User: The target is the 2'-5' RNA ligase family protein from Microbacterium.
Target sequence: MASLRGQQYIVLRPTVAVAAFYESEQSKLLTRLPGSTPHPNTGHVTLRGLYEPDRVHVVRDLIESWADAMTPIDLIVDAIDGFPPPFAVLIARLARTKSLTEAYSSLTELLDATDVRRIGELPLDDWVFHLSIAYASALDEQEWHDVLAASARAVTSSPRERVSSVDFVW
Starting binder sequence: GKTKEELIKEVEELLKDHPDIDSEVLLLDEMTIDELEIAIRLLRQPRRPARKKVGDYGLNEDDI

The predicted pose of the binder on its target:
Amino acid sequence: MASLRGQQYIVLRPTVAVAAFYESEQSKLLTRLPGSTPHPNTGHVTLRGLYEPDRVHVVRDLIESWADAMTPIDLIVDAIDGFPPPFAVLIARLARTKSLTEAYSSLTELLDATDVRRIGELPLDDWVFHLSIAYASALDEQEWHDVLAASARAVTSSPRERVSSVDFVW
Amino acid sequence: GKTKEELIKEVEELLKDHPDIDSEVLLLDEMTIDELEIAIRLLRQPRRPARKKVGDYGLNEDDI
Repeated sequence: MASLRGQQYIVLRPTVAVAAFYESEQSKLLTRLPGSTPHPNTGHVTLRGLYEPDRVHVVRDLIESWADAMTPIDLIVDAIDGFPPPFAVLIARLARTKSLTEAYSSLTELLDATDVRRIGELPLDDWVFHLSIAYASALDEQEWHDVLAASARAVTSSPRERVSSVDFVW
Repeated sequence: GKTKEELIKEVEELLKDHPDIDSEVLLLDEMTIDELEIAIRLLRQPRRPARKKVGDYGLNEDDI
């Protein structure tokens, strides 16, 4: 089964407060969108995408070594926001906690020492930590603007939880 | 339905069965009733053994 077509992802999976917030918010947002709008089944936070179709076990071993040294990561939701067209993704944006930013940076340092191919990596300062809620690229520009304007907000309740493991998805 | 205080107590009781979850960082008073109800459902689901490191399983693109 090659569902990811040779791609691998390193993700965090909230399970309590952030997961509950995500499900509640996704349910509300989907009522404002066409019923066919693609969306994740569960909330997750991508730390990195990799492309090693022929070296999956090498990459997995590398990530396991990195994960052994990781401290628990604080996830805090601070906004409902969006990535603009052509992506047109509604997101729950995460605060840049020290543990989250350090996890991202240490993963970059690890990968910089290898020839592993990376998908869409950005410098830490440009990376937006988030959970994707809905993929709304089928909306036209006005529809997108209206949905984003109705949905985007600061999340002052700051849903939060601490995660102590990563998932390697392939 | 249940009051917010009742839902918080239920979450606290369920968390006793999940020692891998750091309950001190959870701000239950800041959660909405809807969020508390969802959390209760999630905490009652059968769970995989706690993992502190990397998991190994496949997911479809909708879970990324």
Structures and outcomes here are all computed, not measured, so real experiments could show different effects on binding.
The first design makes three swaps near the binder's C-terminal end: V to F at position 54, D to L at position 63 and I to F at position 64. V54, in the strand, touches the target's I63 and E64. D63, in the final loop, has a backbone hydrogen bond to H44. I64 sits against L4, Y9 and V169, with backbone hydrogen bonds to H44 and Y135. I would appreciate it if you could let me know whether the trio tends to improve or spoil predicted binding to the target.

Expert: It tends to improve it, in the predictions, and all three swaps carry forward. F54 now reaches the target's R60, I63, E64, A67 and F168. L63 lies against Y9, H44 and V169, and its backbone bonds to H44 and Y135. F64 keeps L4 and Y9. The binder's Y57 and L59 also gain backbone pairing with the target's last strand. Extra greasy surface probably helps, but the three swaps can't be separated.

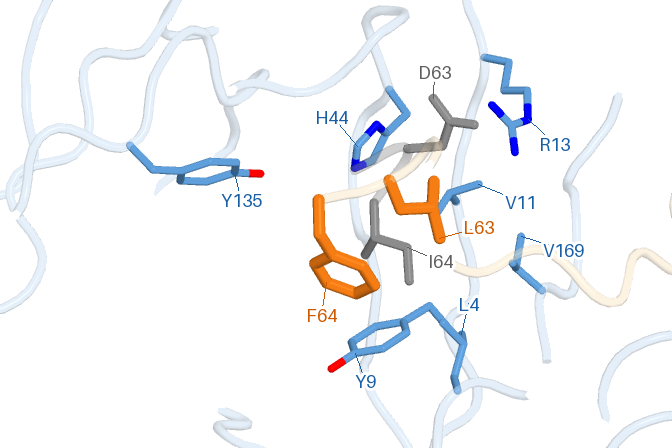
D to L at position 63 and I to F at position 64, old side chains gray, new ones orange, and target residues including L4, Y9, H44 and V169 blue. The close-ups each come from a single predicted structure, whose polar contacts are dashed; a bond that most other predictions lack is treated as absent in the text.

User: Next, K to E at position 53 and N to F at position 60. K53, in the strand, rests on the target's A67 and D68, its side chain hydrogen-bonds to the backbone of D68 and M70, and its own backbone pairs with V166. N60, in the loop after the strand, has no steady contact. Is predicted binding tightened or loosened?

Expert: Loosened, by the look of the model, so the current lead stays. E53 holds nothing steadily, and F60 only grazes the target's T46. The binder shifts, and G55 loses its backbone pairing with V166. A likely reason is charge: E53 is negative, as are the target's nearby E64 and D68. The share due to F60 is unknown.

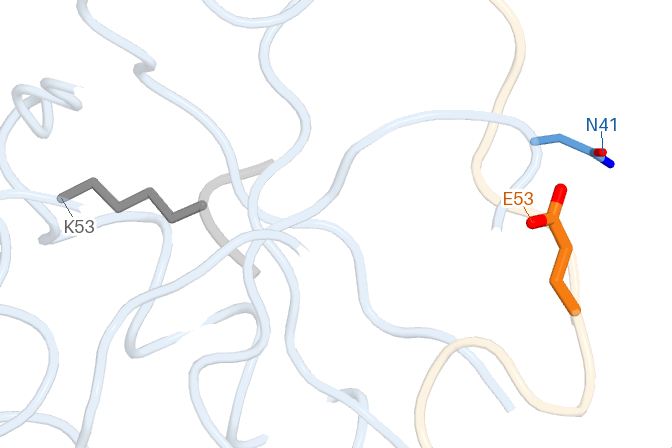
K to E at position 53, with the old binder laid onto the new pose and the target's N41 drawn.

User: Now a single swap at that strand position: K to F at position 53, giving up the same lysine contacts. Is this binder improved by it, according to the predictions?

Expert: It appears so, and by a large predicted margin; F53 joins the current lead. It lies against the target's R60, I63, E64, A67 and F168, taking over much of the surface F54 had covered. Neighboring K52 now makes the side-chain hydrogen bonds to the backbone of D68 and M70. The likely gain is a large aromatic ring on a partly greasy patch, with a lysine still serving the polar edge.

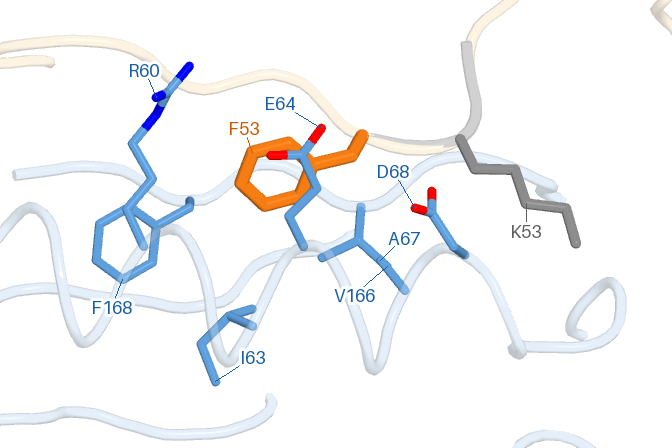
K to F at position 53, with the target's R60, I63, E64, A67, D68, V166 and F168 drawn.

User: Another design combines L to K at position 26, L to E at position 42 and Y to P at position 57. L26, in a loop, touches the target's V16 and E161. L42, in the second helix, touches A19. Y57, in the strand, touches M1 and W170. Determine whether predicted binding rises.

Expert: No, it falls, and far, in the predictions. The current lead is unchanged. The model settles on no reliable placement for this design, so there are no new contacts to interpret. Two greasy residues become charged and a proline enters a pairing strand; any of these could plausibly do harm, and the design doesn't say which does.

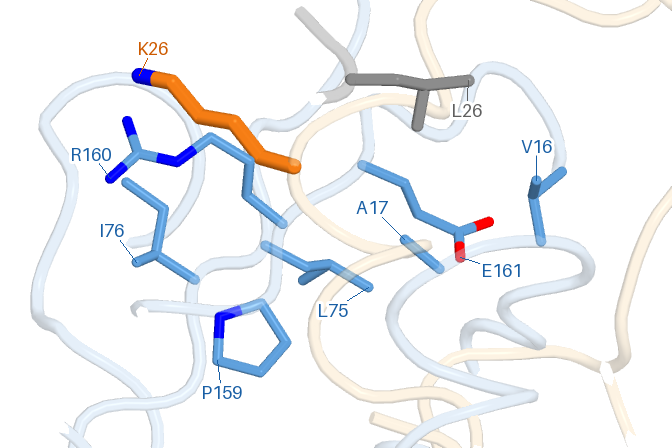
L to K at position 26, laid onto the earlier design's pose, with the target's V16, A17, R160 and E161 among the residues drawn.

User: What about F to A at position 53, L to K at position 59 and F to Y at position 64? F53 covers the R60 to F168 patch. L59 has no steady contact. F64 now sits against the target's F83 and V89, with a backbone hydrogen bond to S132. Is this a worse binder, by prediction, than the current lead?

Expert: Yes, it is predicted to bind far worse, so nothing carries over. None of the three new residues keeps a steady contact, the binder moves, and K52 loses its hold on D68 and M70. Alanine is probably too small to replace F53's ring, though the other swaps may contribute.

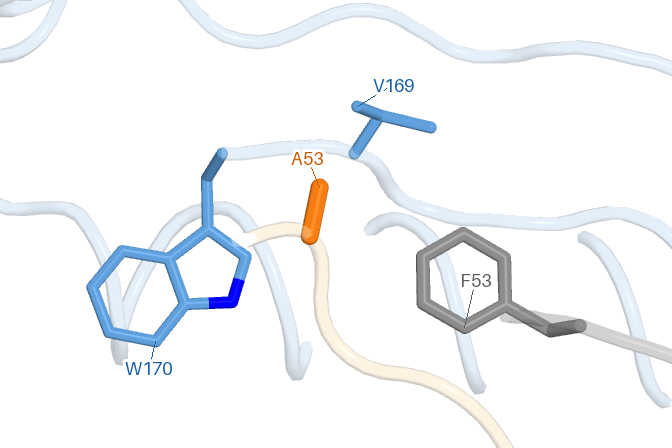
F to A at position 53, with the old binder laid onto the new pose and the target's V169 and W170 drawn.

User: The next design has E to D at position 30, F to V at position 53 and D to A at position 62. E30, in a loop, only brushes the target's S157. F53 covers its five-residue patch. D62, in the final loop, touches Y135 and has a backbone hydrogen bond to it. I'd appreciate knowing whether this set tends to improve or spoil predicted binding.

Expert: It tends to spoil it, on the model's account, and the current lead stands. V53 reaches only the target's E64 and V166. D30 still just brushes S157, and A62 has only slight contact with H44 and T46. D56 gains a salt bridge with R13, but K52 loses its hydrogen bond to D68. V53's smaller side chain probably covers too little of the patch, though D62 also gives up contacts.

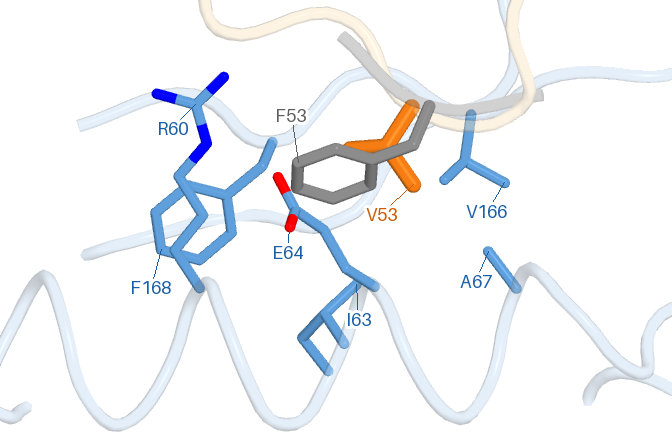
F to V at position 53, with the target's R60, I63, E64, A67, V166 and F168 drawn.

User: Consider Y to R at position 57 with L to I at position 59. Y57 touches the target's M1 and W170; L59, just after the strand, touches nothing steadily. Is predicted binding tightened or loosened?

Expert: Tightened, by the look of the prediction, and both swaps enter the current lead. R57 stays against the target's W170 and adds a side-chain hydrogen bond to its backbone. I59 takes up contact with M1. The arginine's added polar bond is a plausible benefit, but the pair was not split.

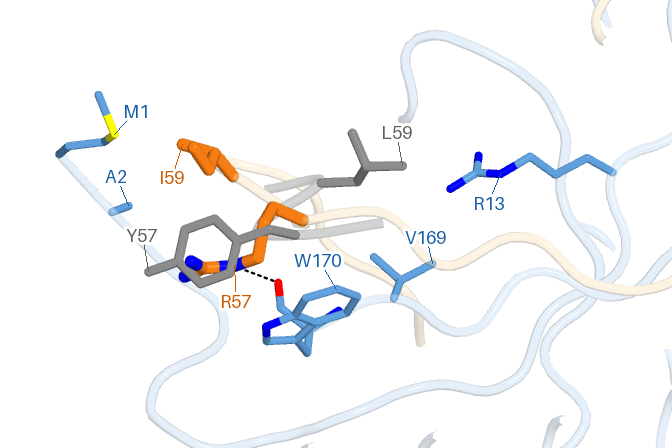
Y to R at position 57 and L to I at position 59, with the target's M1, A2, R13, V169 and W170 drawn.

User: Then F to R at position 53 and E to F at position 61. F53 still covers its patch, and E61, in the final loop, forms a salt bridge with the target's R13. Is this binder improved, as predicted?

Expert: It appears not; predicted binding worsens greatly, and the current lead remains. R53 ends up against W170 instead of the patch. F61 finds L4, Y9, V11 and H44, but the binder shifts, and R47, R48 and K52 lose polar contacts with T15, D167 and D68. Placing a positive charge near the target's R60 may be part of the problem, as may losing E61's salt bridge.

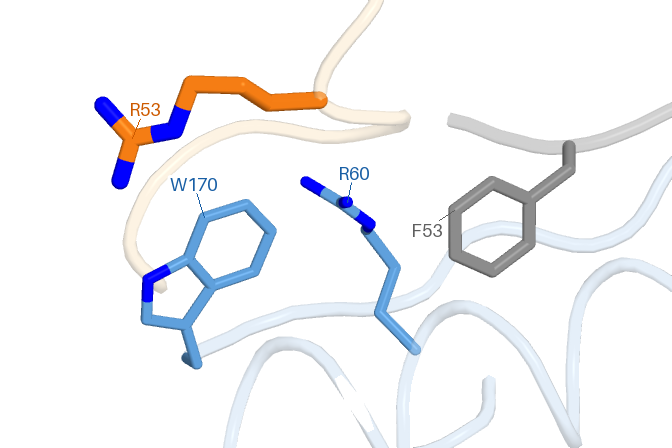
F to R at position 53, with the old binder laid onto the new pose and the target's R60 and W170 drawn.

User: Next come E to A at position 35, L to W at position 42 and I to F at position 59. In the second helix, E35 touches the target's A20 and F21, and L42 touches A19. I59 touches M1. Determine whether predicted binding rises.

Expert: No, it falls by a large predicted margin, and none of the swaps is kept. The model again gives no dependable placement, so the new contacts can't be read. Tryptophan is much bulkier than leucine and may crowd the helix against the target, but that is only one candidate among three.

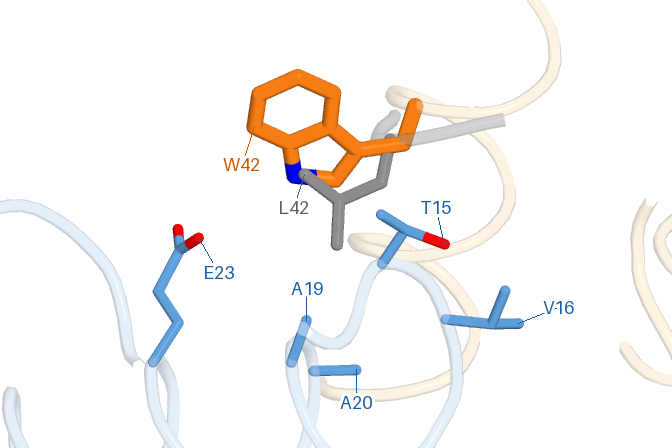
L to W at position 42, laid onto the earlier design's pose, with the target's T15, V16, A19, A20 and E23 drawn.

User: How about K to P at position 52, R to Y at position 57 and F to I at position 64? K52, just before the strand, bonds through its side chain to the backbone of the target's D68 and M70, and its backbone pairs with V166. R57 holds W170. F64 sits among F83, F87 and V89, with a backbone hydrogen bond to S132. Is this a worse binder, by prediction, than the current lead?

Expert: Yes, far worse in the predictions; the current lead holds. The binder adopts a different pose. P52 has only faint contact with V169 and W170, Y57 moves to L4 and V169, and I64 just brushes F87. Proline cannot replace the lysine's side-chain hydrogen bonds, a likely contributor, though three swaps arrive together.

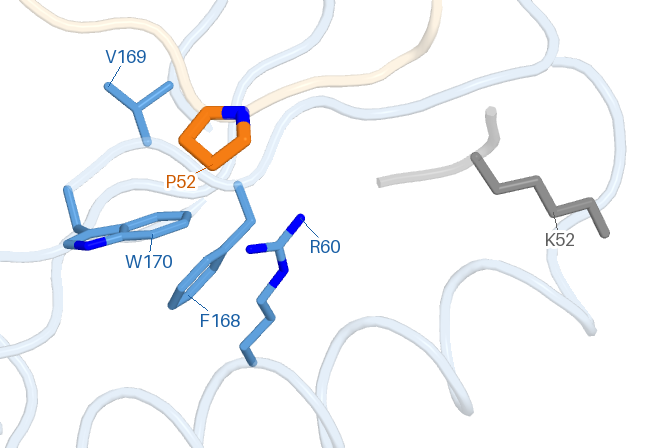
K to P at position 52, with the old binder laid onto the new pose and the target's R60, F168, V169 and W170 drawn.

User: A single swap now: D to M at position 56. D56, in the strand, pairs through its backbone with the target's F168 and W170. Does this tend to improve or spoil predicted binding?

Expert: It seems to do neither, as modelled, so D56 stays in the current lead. M56 keeps both backbone pairings and adds side-chain contact with the target's D167 and V169. The preserved pairing may explain why the change is tolerated; the added contact brings no predicted gain.

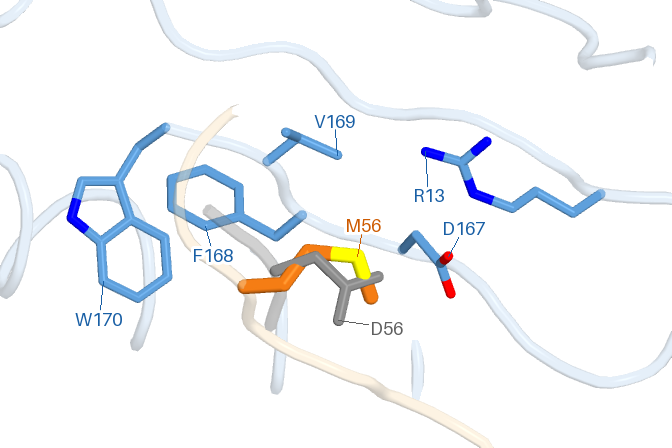
D to M at position 56, with the target's R13, D167, F168, V169 and W170 drawn.

User: Now I to V at position 38 and F to A at position 54. I38, in the second helix, touches the target's A20, E23 and S24. F54 now rests on S165, while its backbone pairs with V166 and F168. Is predicted binding tightened or loosened?

Expert: Loosened, and greatly, by the look of the prediction; the current lead is unchanged. V38 loses S24, and A54 keeps only its backbone pairing. D34's hydrogen bond to S24 and R48's salt bridge with D167 also vanish. Both swaps trim greasy bulk, which may weaken the fit, but the visible losses don't fully account for so large a drop.

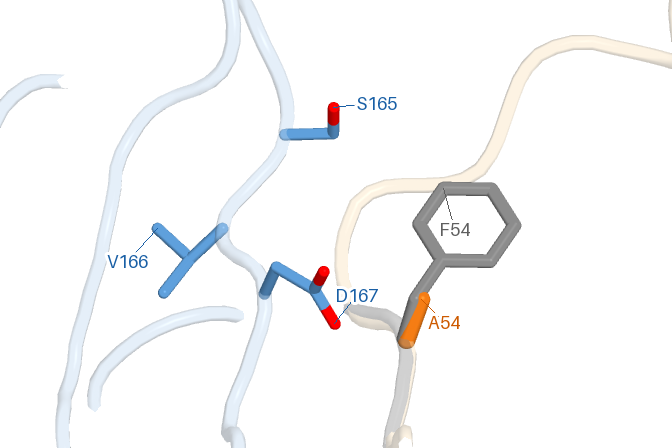
F to A at position 54, with the target's S165, V166 and D167 drawn.

User: Try F to W at position 53, L to F at position 63 and F to Y at position 64. F53 covers its patch, L63 touches the target's Y9, and F64 sits among F83, F87 and V89 with its backbone bond to S132. Is this binder improved, according to the model?

Expert: It appears not; predicted binding worsens, and the current lead stays. W53 keeps all five of F53's neighbors, and F63 gathers more, including L4, V11 and V169. Y64 keeps its backbone bond but loses the greasy trio, and R47 loses T15. Tyrosine's added polarity may suit that pocket poorly, though the blame can't be assigned to one swap.

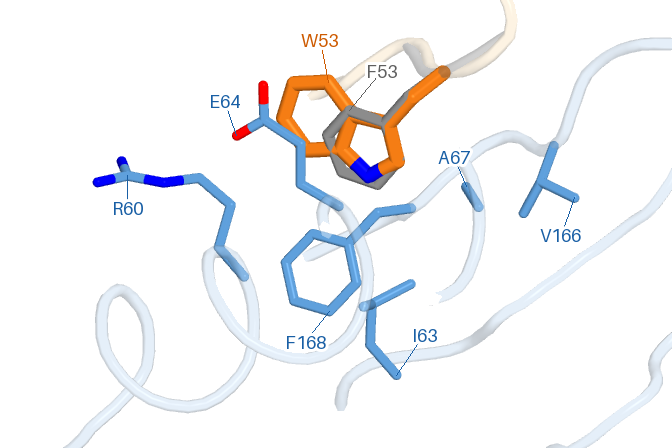
F to W at position 53, with the target's R60, I63, E64, A67, V166 and F168 drawn.

User: Next, F to R at position 54 alone, where F54 rests on S165 and pairs through its backbone with V166 and F168. Determine whether predicted binding rises.

Expert: No, it stays about flat in the predictions, and F54 is retained. R54 keeps the backbone pairing, hydrogen-bonds to the target's S165 and forms a salt bridge with D167. D56 also gains one with R13. The new charge pairing probably offsets the lost aromatic surface.

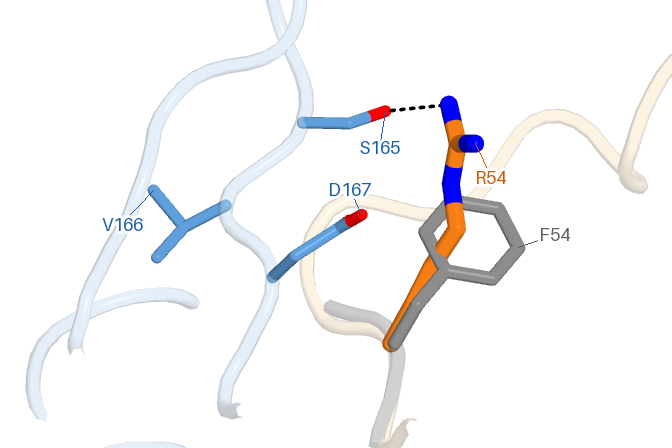
F to R at position 54, with the target's S165, V166 and D167 drawn.

User: Then E to S at position 30, L to Y at position 42 and D to F at position 56. E30 barely meets the target's S157, L42 touches A19, and D56 contributes backbone pairing with F168 and W170. Is this a worse binder, by prediction, than the current lead?

Expert: Yes, it is predicted to bind worse, so none of the three is adopted. Yet S30 gains a hydrogen bond to the backbone of S157, Y42 keeps A19 and adds a hydrogen bond to E23, and F56 keeps its pairing while touching D167 and V169. These contacts don't explain the decline.

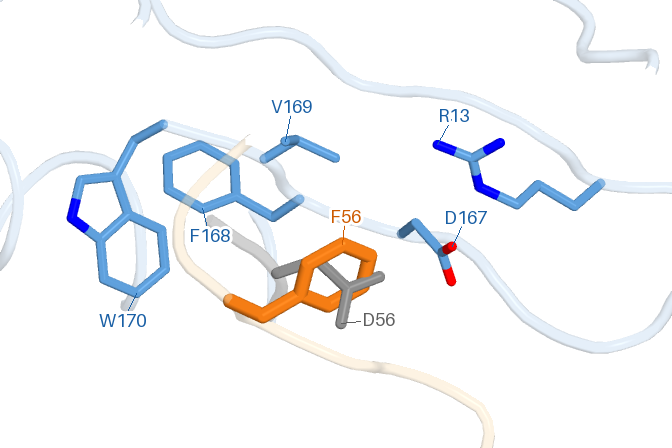
D to F at position 56, with the target's R13, D167, F168, V169 and W170 drawn.

User: What of L to I at position 27, a loop residue resting on the target's R160? Does it tend to improve or spoil predicted binding?

Expert: It seems to do neither, in the model, and L27 stays. I27 still rests on R160, though R47 loses its hydrogen bond to T15. The two side chains are similar in size and greasiness, which probably explains the level result.

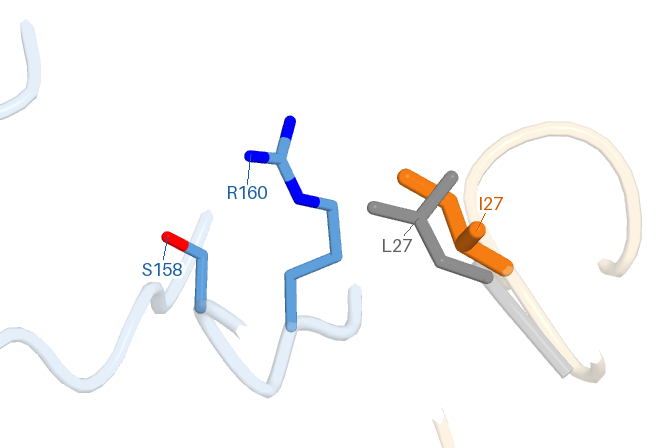
L to I at position 27, with the target's S158 and R160 drawn.

User: And R to Q at position 48, K to Y at position 52 and L to Y at position 63? R48, in the loop before the strand, forms a salt bridge with the target's D167. K52 holds D68, M70 and V166, and L63 touches Y9. Is predicted binding tightened or loosened?

Expert: Loosened, by a wide predicted margin, and the current lead is kept. Q48 has no steady contact, Y52 only skims R13, and Y63 moves to F83. The binder shifts, and F53 loses R60 and I63. Removing two positive charges that sit near the target's D167 and D68 is a likely cause, though Y63 may add to it.

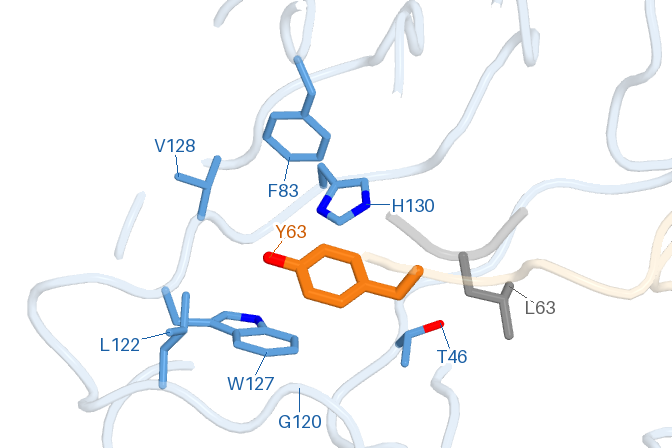
L to Y at position 63, with the old binder laid onto the new pose and target residues including T46, F83, W127 and H130 drawn.

User: Which design is best overall, and how does it differ from the start?

Expert: The best is the one reached with R57 and I59. Relative to the start it carries K to F at 53, V to F at 54, Y to R at 57, L to I at 59, D to L at 63 and I to F at 64, and it is predicted to bind far better.
Final binder sequence: GKTKEELIKEVEELLKDHPDIDSEVLLLDEMTIDELEIAIRLLRQPRRPARKFFGDRGINEDLF

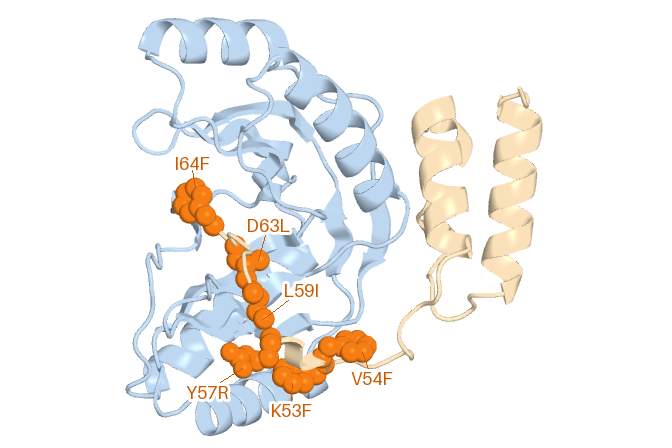
The whole final complex, target pale blue and binder pale orange, with side chains that differ from the start as orange spheres.

User: So what does this target want from a binder?

Expert: The predictions most clearly favor F at position 53, against the target's R60, I63, E64, A67 and F168. F beats K there on its own. E, A, V, R and W all appear in losing designs, but always with other swaps; W even keeps the same neighbors, so contact alone is not enough.

Beside that ring, they favor keeping positive, hydrogen-bonding side chains: K52 for the backbone of D68 and M70, and R48 for D167. At the strand's end, R57 suits W170 and I59 meets M1, though that gain belongs to the pair. In the final loop, greasy L63 near Y9 and F64 among F83, F87 and V89 look favorable. Their alternatives lost only in combination.

On the second helix, I38 and L42 offer modest greasy contacts with A20 and A19. Every design altering either one is predicted to be worse, but none isolates it.

Some positions are forgiving: 54 accepts F or R, 56 accepts D or M, and 27 accepts L or I, with little predicted change. At 54 and 56, the backbone pairing persists throughout those swaps.

The predictions advise against placing negative charge by E64 and D68, shrinking the side chain at 53, or giving up the lysine at 52. Proline in or beside the pairing strand is also a risk, though it was never tested alone. New contacts are no guarantee: several losing designs gained them.